Tuning a nanobody against a glycosyl-hydrolase 97 domain protein

The target is a glycosyl-hydrolase 97 N-terminal domain-containing protein from Flavobacteriales.

Target sequence: MRPLLLAPLVVLVACSGAKDVPLAEWNSPFSVQAASIENDTLNVTVQYGGGFREHAFRLVADEAATKSLPRQLPIRIEHESNGDMGRALIAEERAFDLRHLRDPSQGRIVLHLTGWDSPLEYVYLQ

Starting nanobody, numbered sequentially along the chain: QVQLQESGGGLVQAGGSLTLSCAVSGLIFSNYVMGWFRQAPGKEREFVAAINIKSGITYYTDSVKGRFTISRDNAKNTVFLQMNSLKPEDTAVYYCAAQRGDKKKLRLTVDAFAYWGQGTQVTVSS

Predicted complex (target, then binder):
């Protein structure tokens, strides 16, 4: 009989790291300087301060698009500086896969990116 | 022979406006990010604004956002800095600069720019 407690090894890693391992907060400042969609990819140019460590960016969407046609979905990019205290201004191209945002009942969805004034139309079915 | 030649500096009252120009020769303009830096007496040269000539993507330091606009005229190999709502703190020598723009990660720092103009003085009187 396999013990159901193999999950505690994962929990112990998470719990043991609270004070001694930096936690990602995903709230580091940045701005969006360009955004466009090509096929299933959202391409952005981000501007941020840094110079000493690698930075991370992730795409986050609201849980549900509107029921309007075309459907409207707020999205945002979150930035993790990993504690980089650098003051250099950096501009960087980043890409995000959009396929997980598809509405299977529709061939398109309108994305509203925080910090970018133009709606982004994601067309994935003809 | 690469040359960057600034013009349009001068004396202006606080709250006033001024347009700087930078004429560029000796390089393939569309391959570059063009920038403006400034240096006030006793201070380090600091980034102000930049434009990727091919893409048209612009970058600004926080203290000038909403007041300054960088633009280009590709037919004339010229970059402009429109400066509105000028403050005495904007008093500096303004330098035009160029770096290669064919990379995904750009540092908007003095050491990343390969070509420099001679500078033009902007003085904002209170």
């Amino acid at each position: 009989m396999r013990p159901l407690l193999l999950a505690p090894l994962v929990v112990l890693v998470a719990c043991s790291g609270a004070k001694d391992v930096p936690l990602a907060e995903w709230n580091s400042p940045f701005s969006v300087q360009a955004a466009s969609i090509e096929n299933d990819t959202l391409n952005v140019t981000v501007q941020y301060g840094g110079g000493f460590r690698e930075h991370a960016f992730r795409l986050v969407a609201d849980e549900a698009a509107t029921k309007s046609l075309p459907r409207q979905l707020p999205i945002r990019i979150e930035h993790e500086s990993n504690g980089d205290m650098g003051r250099a201004l950096i501009a960087e191209e980043r890409a995000f896969d959009l396929r997980h945002l598809r509405d299977p009942s529709q061939g398109r969805i309108v994305l509203h990116l925080t910090g970018w004034d133009s709606p982004l139309e994601y067309v994935y079915l003809q | 022979q690469v040359q960057l030649q600034e013009s349009g500096g001068g004396l202006v009252q606080a709250g006033g406006s001024l347009t700087l120009s930078c004429a560029v020769s000796g390089l393939i303009f569309s391959n570059y990010v063009m920038g403006w830096f400034r240096q006030a007496p006793g201070k380090e040269r600091e980034f102000v604004a930049a434009i990727n000539i091919k893409s048209g993507i612009t970058y600004y330091t926080d203290s000038v956002k909403g007041r300054f606009t960088i633009s280009r005229d590709n037919a004339k190999n010229t970059v402009f800095l429109q400066m509105n709502s000028l403050k005495p703190e904007d008093t500096a020598v303004y330098y035009c600069a160029a770096q290669r723009g064919d990379k995904k990660k750009l540092r908007l720092t003095v050491d990343a720019f390969a070509y420099w103009g001679q500078g033009t003085q902007v003085t904002v009187s209170s």

All structures and binding effects here are computed predictions, not experimental measurements.

Q: Is the K104R/R107L/L108P mutant predicted to hold the target more tightly than the starting design, our first reference?

A: Seemingly not; its grip loosens sharply, and it has no reliable pose. In the reference's CDR3, K104 and L108 form backbone hydrogen bonds with target strand residues E93 and L89, while R107 grazes the target. Proline lacks a backbone NH and suits strands poorly, so it may disrupt this pairing, though the three changes cannot be separated.

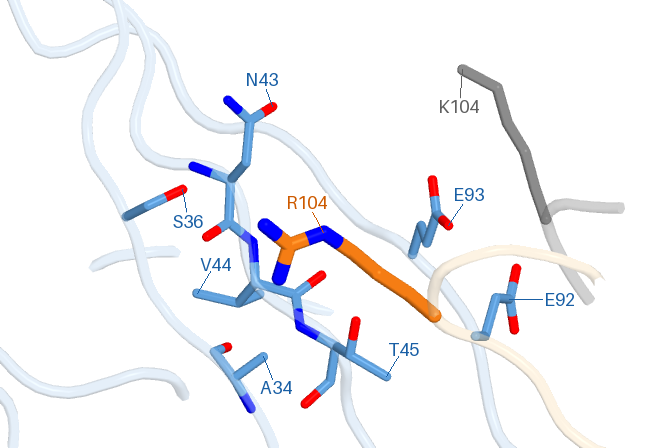
K104R laid onto the earlier pose near target E92 and E93, with the old side chain gray, the new one orange and target residues blue. Throughout, dashed lines are the polar contacts of just the one model drawn; only those that persist from model to model count as bonds in the text.

Q: Does T58I/Y59I/K104G bring about stronger predicted binding than the reference?

A: No, it weakens greatly, and the model cannot place the nanobody with confidence. In the reference's CDR2, T58 only brushes target Q33, but Y59 rests against target Q33, T45, Q47 and A91. Isoleucine may cover that patch less well, while glycine at 104 removes the side chain that lay against target E93.

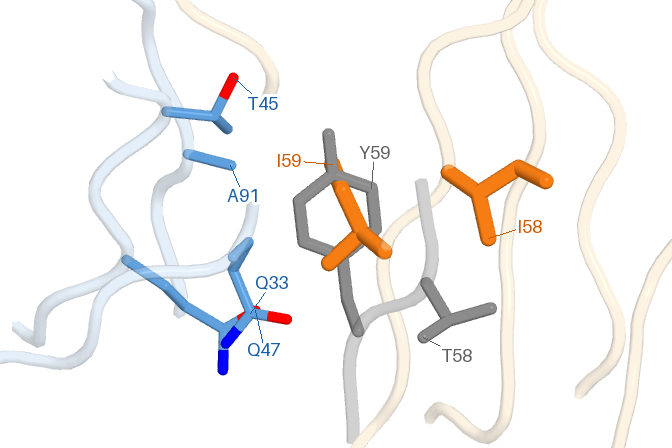
Y59I and T58I beside target Q33, T45, Q47 and A91.

Q: What is the expected binding outcome of Y59G?

A: Likely impaired relative to the reference. The nanobody's tyrosine spans target Q33, T45, Q47 and A91, whereas glycine only skims Q33 and Q47. In this setting, losing the ring probably leaves useful surface uncovered.

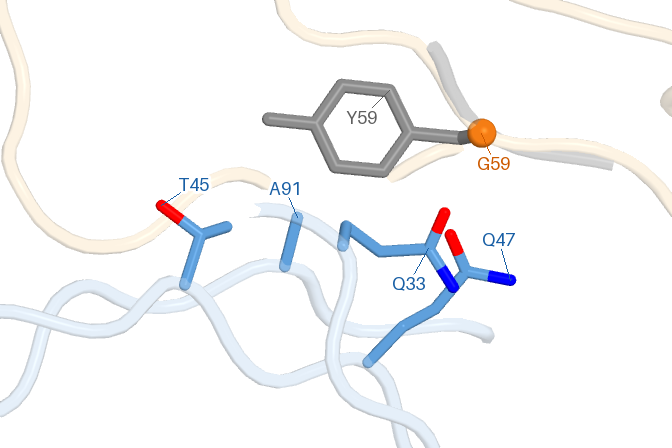
Y59G with target Q33, T45, Q47 and A91.

Q: What's the verdict on L106I?

A: Neutral, with predicted binding about unchanged. Both versions of this CDR3 residue form a backbone hydrogen bond with target A91, and neither adds notable packing. A contact made by the main chain can apparently tolerate a swap between similar side chains. The starting design remains the reference.

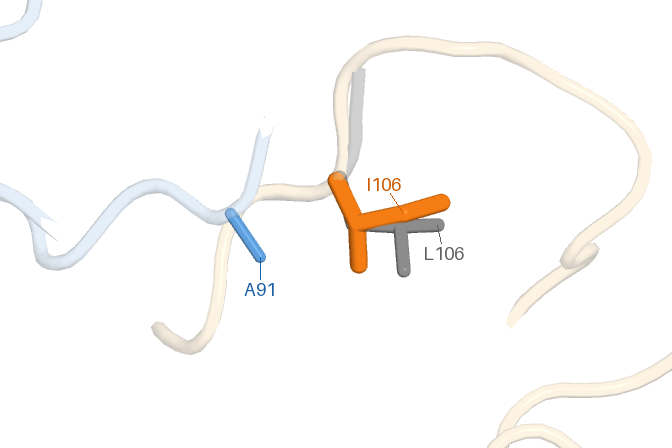
L106I next to target A91.

Q: Does the L106F mutant hold on more tightly in the model?

A: Seemingly yes. Nanobody F106 keeps the backbone bond to target A91 and also presses against that residue. Alanine's small, nonpolar side chain leaves room for a broad ring, and the added contact plausibly explains the gain. This mutant becomes the reference.

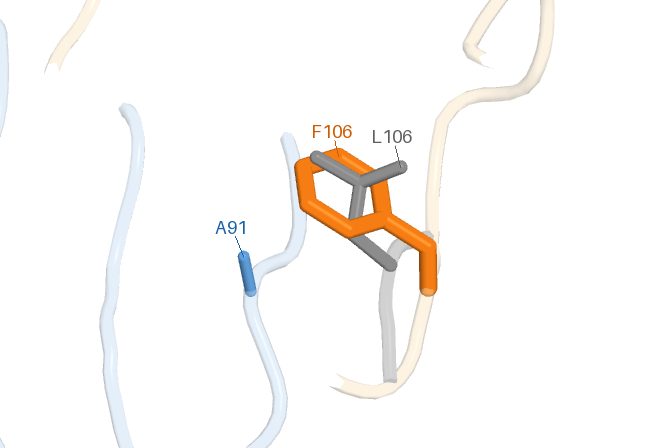
L106F next to target A91.

Q: Is I57W/K104H/F106L computed to bind more strongly than the reference?

A: No, predicted binding is far weaker, with no dependable pose. Nanobody I57, in CDR2, sits against target Q33, A34 and T45, where tryptophan may be too bulky. Histidine at 104 is shorter than lysine and mostly uncharged beside acidic target E93, and F106L undoes the earlier gain. Any of these could contribute.

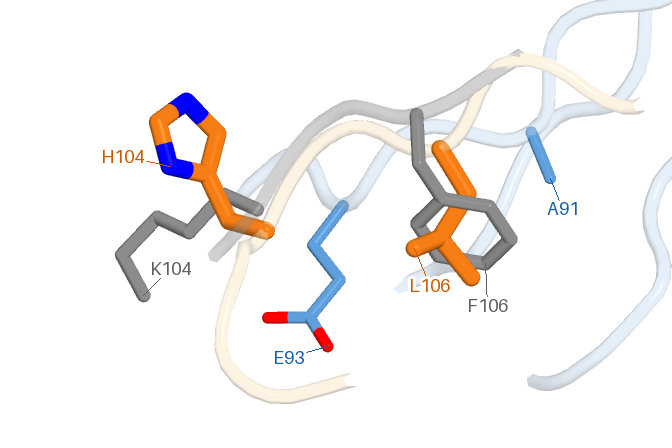
K104H and F106L with target A91 and E93.

Q: How is I57L/T58R/R107H expected to compare with the reference?

A: Likely much worse, and no convincing complex emerges. In this reference, nanobody R107 hydrogen bonds to the backbone of target loop residue G51, which histidine may be too short to reach. The CDR2 changes also reshape the side chain against target Q33, A34 and T45 and put a long, charged one next door.

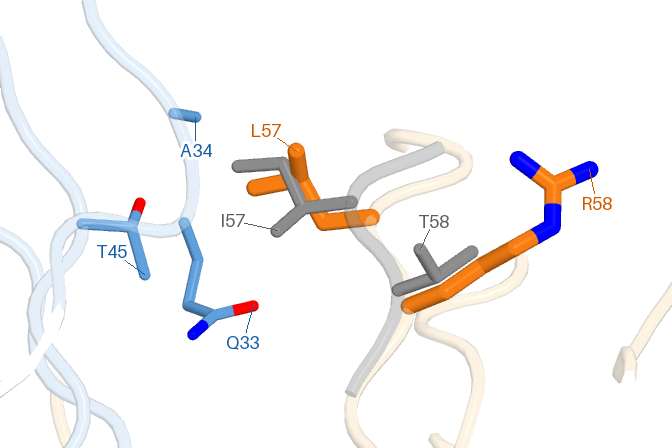
I57L and T58R near target Q33, A34 and T45.

Q: What's the verdict on K105T?

A: Unfavourable, with much weaker predicted binding. Nanobody K105 lies along target I90 and E92. Threonine still touches E92 and even gains a hydrogen bond to it, but loses I90. Lysine probably suits this spot because its long carbon chain reaches the isoleucine while its positive charge complements the glutamate. A new hydrogen bond need not make up for that.

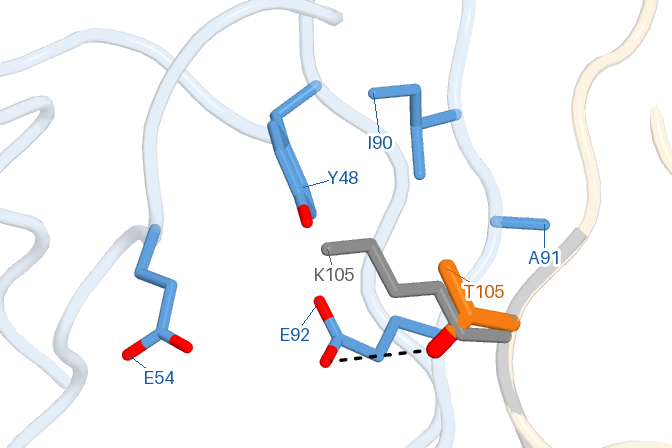
K105T with target I90 and E92 and nearby Y48, E54 and A91.

Q: Is the I57R/Y59N/F106T mutant predicted to grip more tightly?

A: Seemingly not; its grip is far looser and its placement uncertain. Three nanobody side chains that lie against the target all become more polar: I57 at target Q33, A34 and T45, Y59 over the adjoining patch, and F106 at target A91. Losing so much nonpolar contact together is a plausible cause.

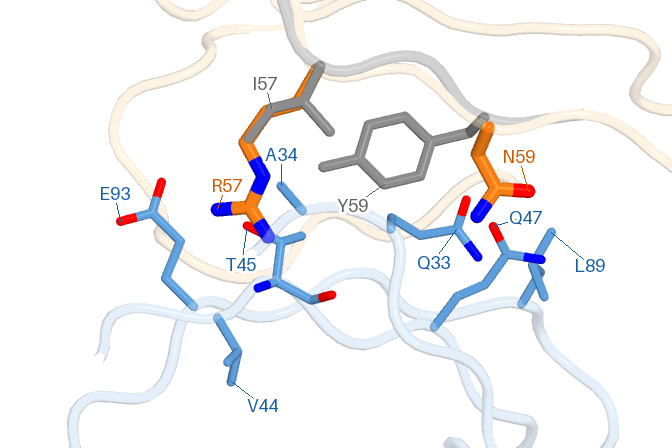
Y59N and I57R laid onto the earlier pose near target Q33, A34, T45 and Q47.

Q: Does I57R/F106D/R107F bring about stronger binding in the model?

A: No, modelled binding falls steeply, leaving no trustworthy pose. Phenylalanine at nanobody 107 cannot make arginine's side-chain bond to target G51. Aspartate at 106 brings negative charge to nonpolar target A91, on a strand that also carries E92 and E93, and arginine at 57 charges another packing position. Their individual costs are unknown.

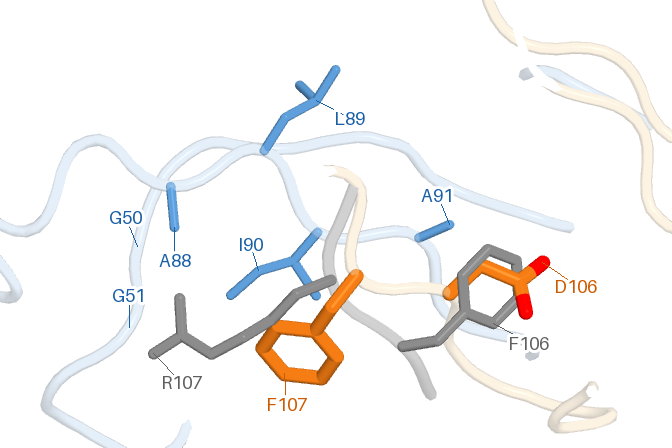
R107F and F106D laid onto the earlier pose near target G51, I90 and A91.

Q: What is the expected outcome of T58V/F106L/R107S?

A: Likely greatly impaired. Nanobody V58 grazes target Q33 just as threonine did. L106 keeps the backbone bond to target A91 but gives up the ring's packing, and S107 loses the bond to target G51, only brushing A88, L89 and I90. The two CDR3 losses look the likelier explanation.

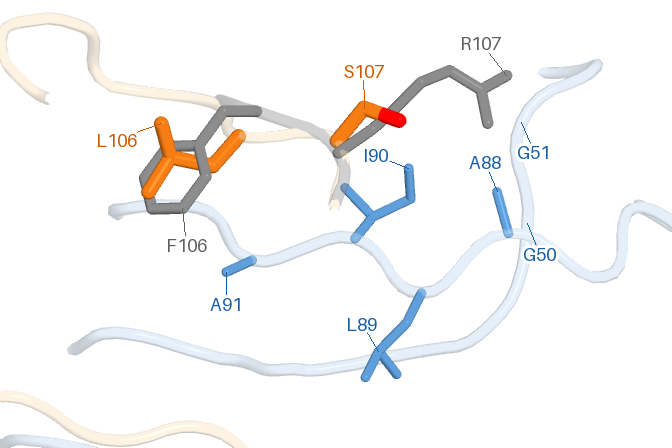
F106L and R107S with target G51, A88, L89, I90 and A91.

Q: What's the verdict on Y59G, now made in the F106 reference?

A: Unfavourable: predicted binding drops a long way, and this time the pose is unreliable. The nanobody again loses the ring covering target Q33, T45, Q47 and A91, and F106 apparently cannot compensate.

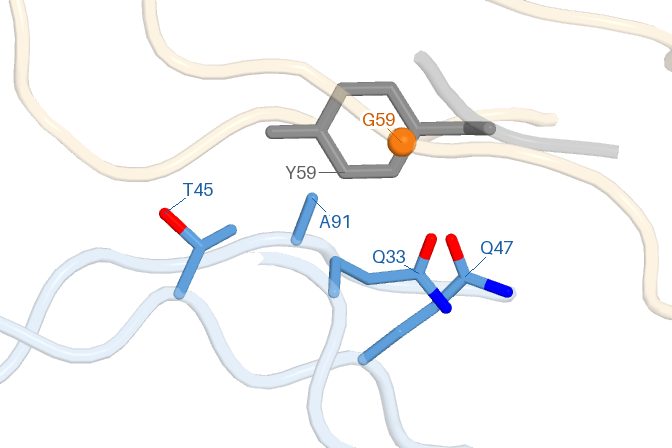
Y59G beside target Q33, T45, Q47 and A91.

Q: Is the F106I/L108F/A112S mutant expected to hold on more tightly?

A: Seemingly yes. Nanobody I106 keeps its backbone bond to target A91 but loses the packing there. F108 keeps its own backbone bond and packing at target L89 and now reaches A91 too. Position 112 makes no lasting contact either way, and I57 slips off target T45. The ring at 108 may take over the job of covering A91, although no mutant tests it alone. All three changes enter the reference.

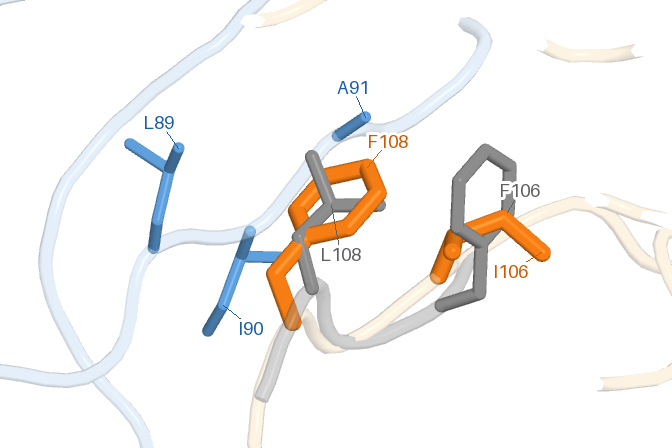
L108F and F106I along target L89, I90 and A91.

Q: Does M34I/Y59G/A114D bring about stronger predicted binding than this reference?

A: Yes, the model favours it, and all three changes are carried forward. Nanobody 34, in CDR1, and 114, in CDR3, have no steady target contact before or after. Y59 rested on target Q33, T45 and A91, while G59 merely skims Q47 and L89. Elsewhere, nanobody I57 regains target T45, the T58 backbone gains a hydrogen bond to target Q47, and K104 loses a salt bridge to target E93.

Y59G on its own hurt both earlier references, so context seems to matter. Perhaps, with F108 covering target A91, the tyrosine is less needed and CDR2 can settle closer. The two other changes could also act indirectly; the contacts do not settle it.

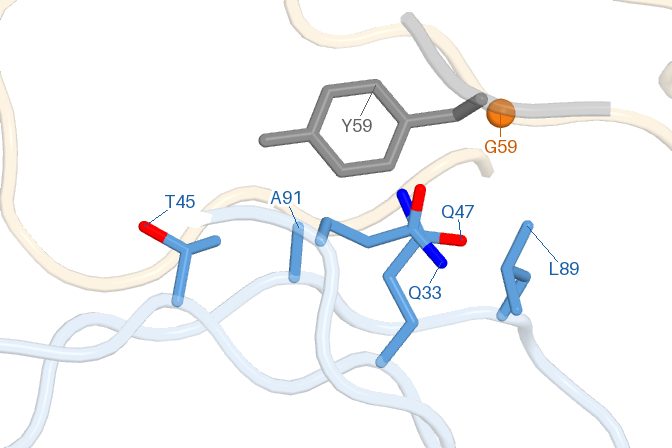
Y59G with target Q33, T45, Q47, L89 and A91.

Q: What is the expected binding outcome of K103Y/K104E/I106Y?

A: Likely severely impaired, with no credible pose. Nanobody K103 brushes target E93, and K104 lies against it. Removing both positive charges and adding a negative one probably causes repulsion. Tyrosine at 106, where isoleucine made just a backbone bond to target A91, might also crowd F108. The reference stays.

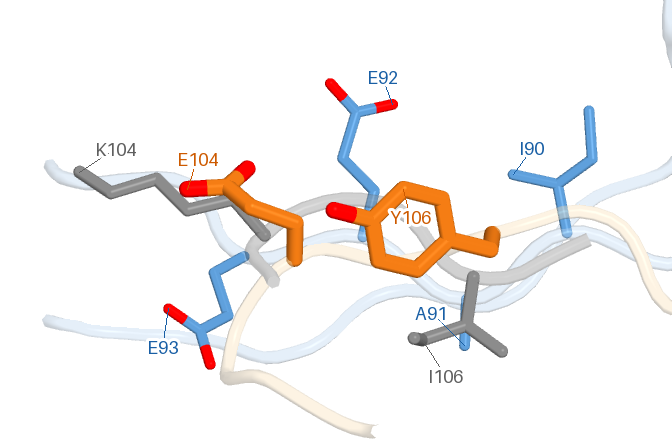
I106Y and K104E laid onto the earlier pose along target I90, A91, E92 and E93.

The best design overall carries M34I/Y59G/L106I/L108F/A112S/A114D relative to the start. It is predicted to bind far better, with a confidently modelled interface.

Final sequence: QVQLQESGGGLVQAGGSLTLSCAVSGLIFSNYVIGWFRQAPGKEREFVAAINIKSGITGYTDSVKGRFTISRDNAKNTVFLQMNSLKPEDTAVYYCAAQRGDKKKIRFTVDSFDYWGQGTQVTVSS

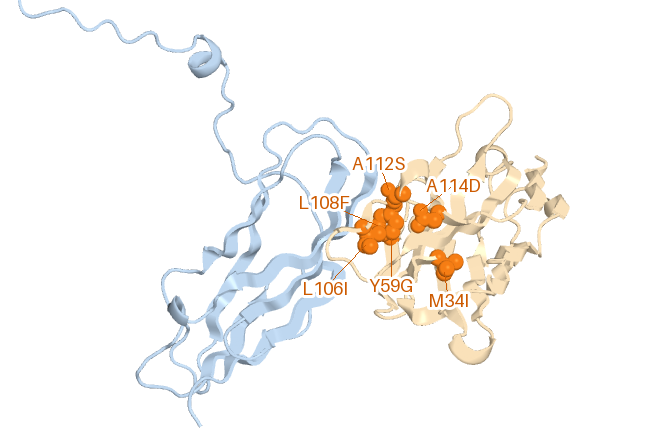
The final complex, with the target pale blue, the nanobody pale orange and side chains that differ from the start as orange spheres.

The predictions favour a binder whose CDR3 pairs with the target's strand, with the backbones of nanobody 104, 106 and 108 bonding to target E93, A91 and L89. An aromatic ring covering target A91 accompanies two of the gains, first from 106 and then from 108, where phenylalanine joins framework F47 against target L89. Position 105 favours long, positive lysine across target I90 and E92. The safest choices nearby are lysine at 104, against target E93, and arginine at 107, which ends up against target I90, though neither was changed alone.

In CDR2, the predictions favour keeping isoleucine at 57 against target Q33, A34 and T45, with the backbone of 58 bonding to target Q47. Position 59 prefers tyrosine in the earlier designs, and glycine fares well only alongside F108 and the other retained changes. They argue against shortening K105 to threonine and, more tentatively because the changes came in groups, against proline in the paired strand, acidic residues facing the target's glutamates, and polar or charged replacements at 57 and 106.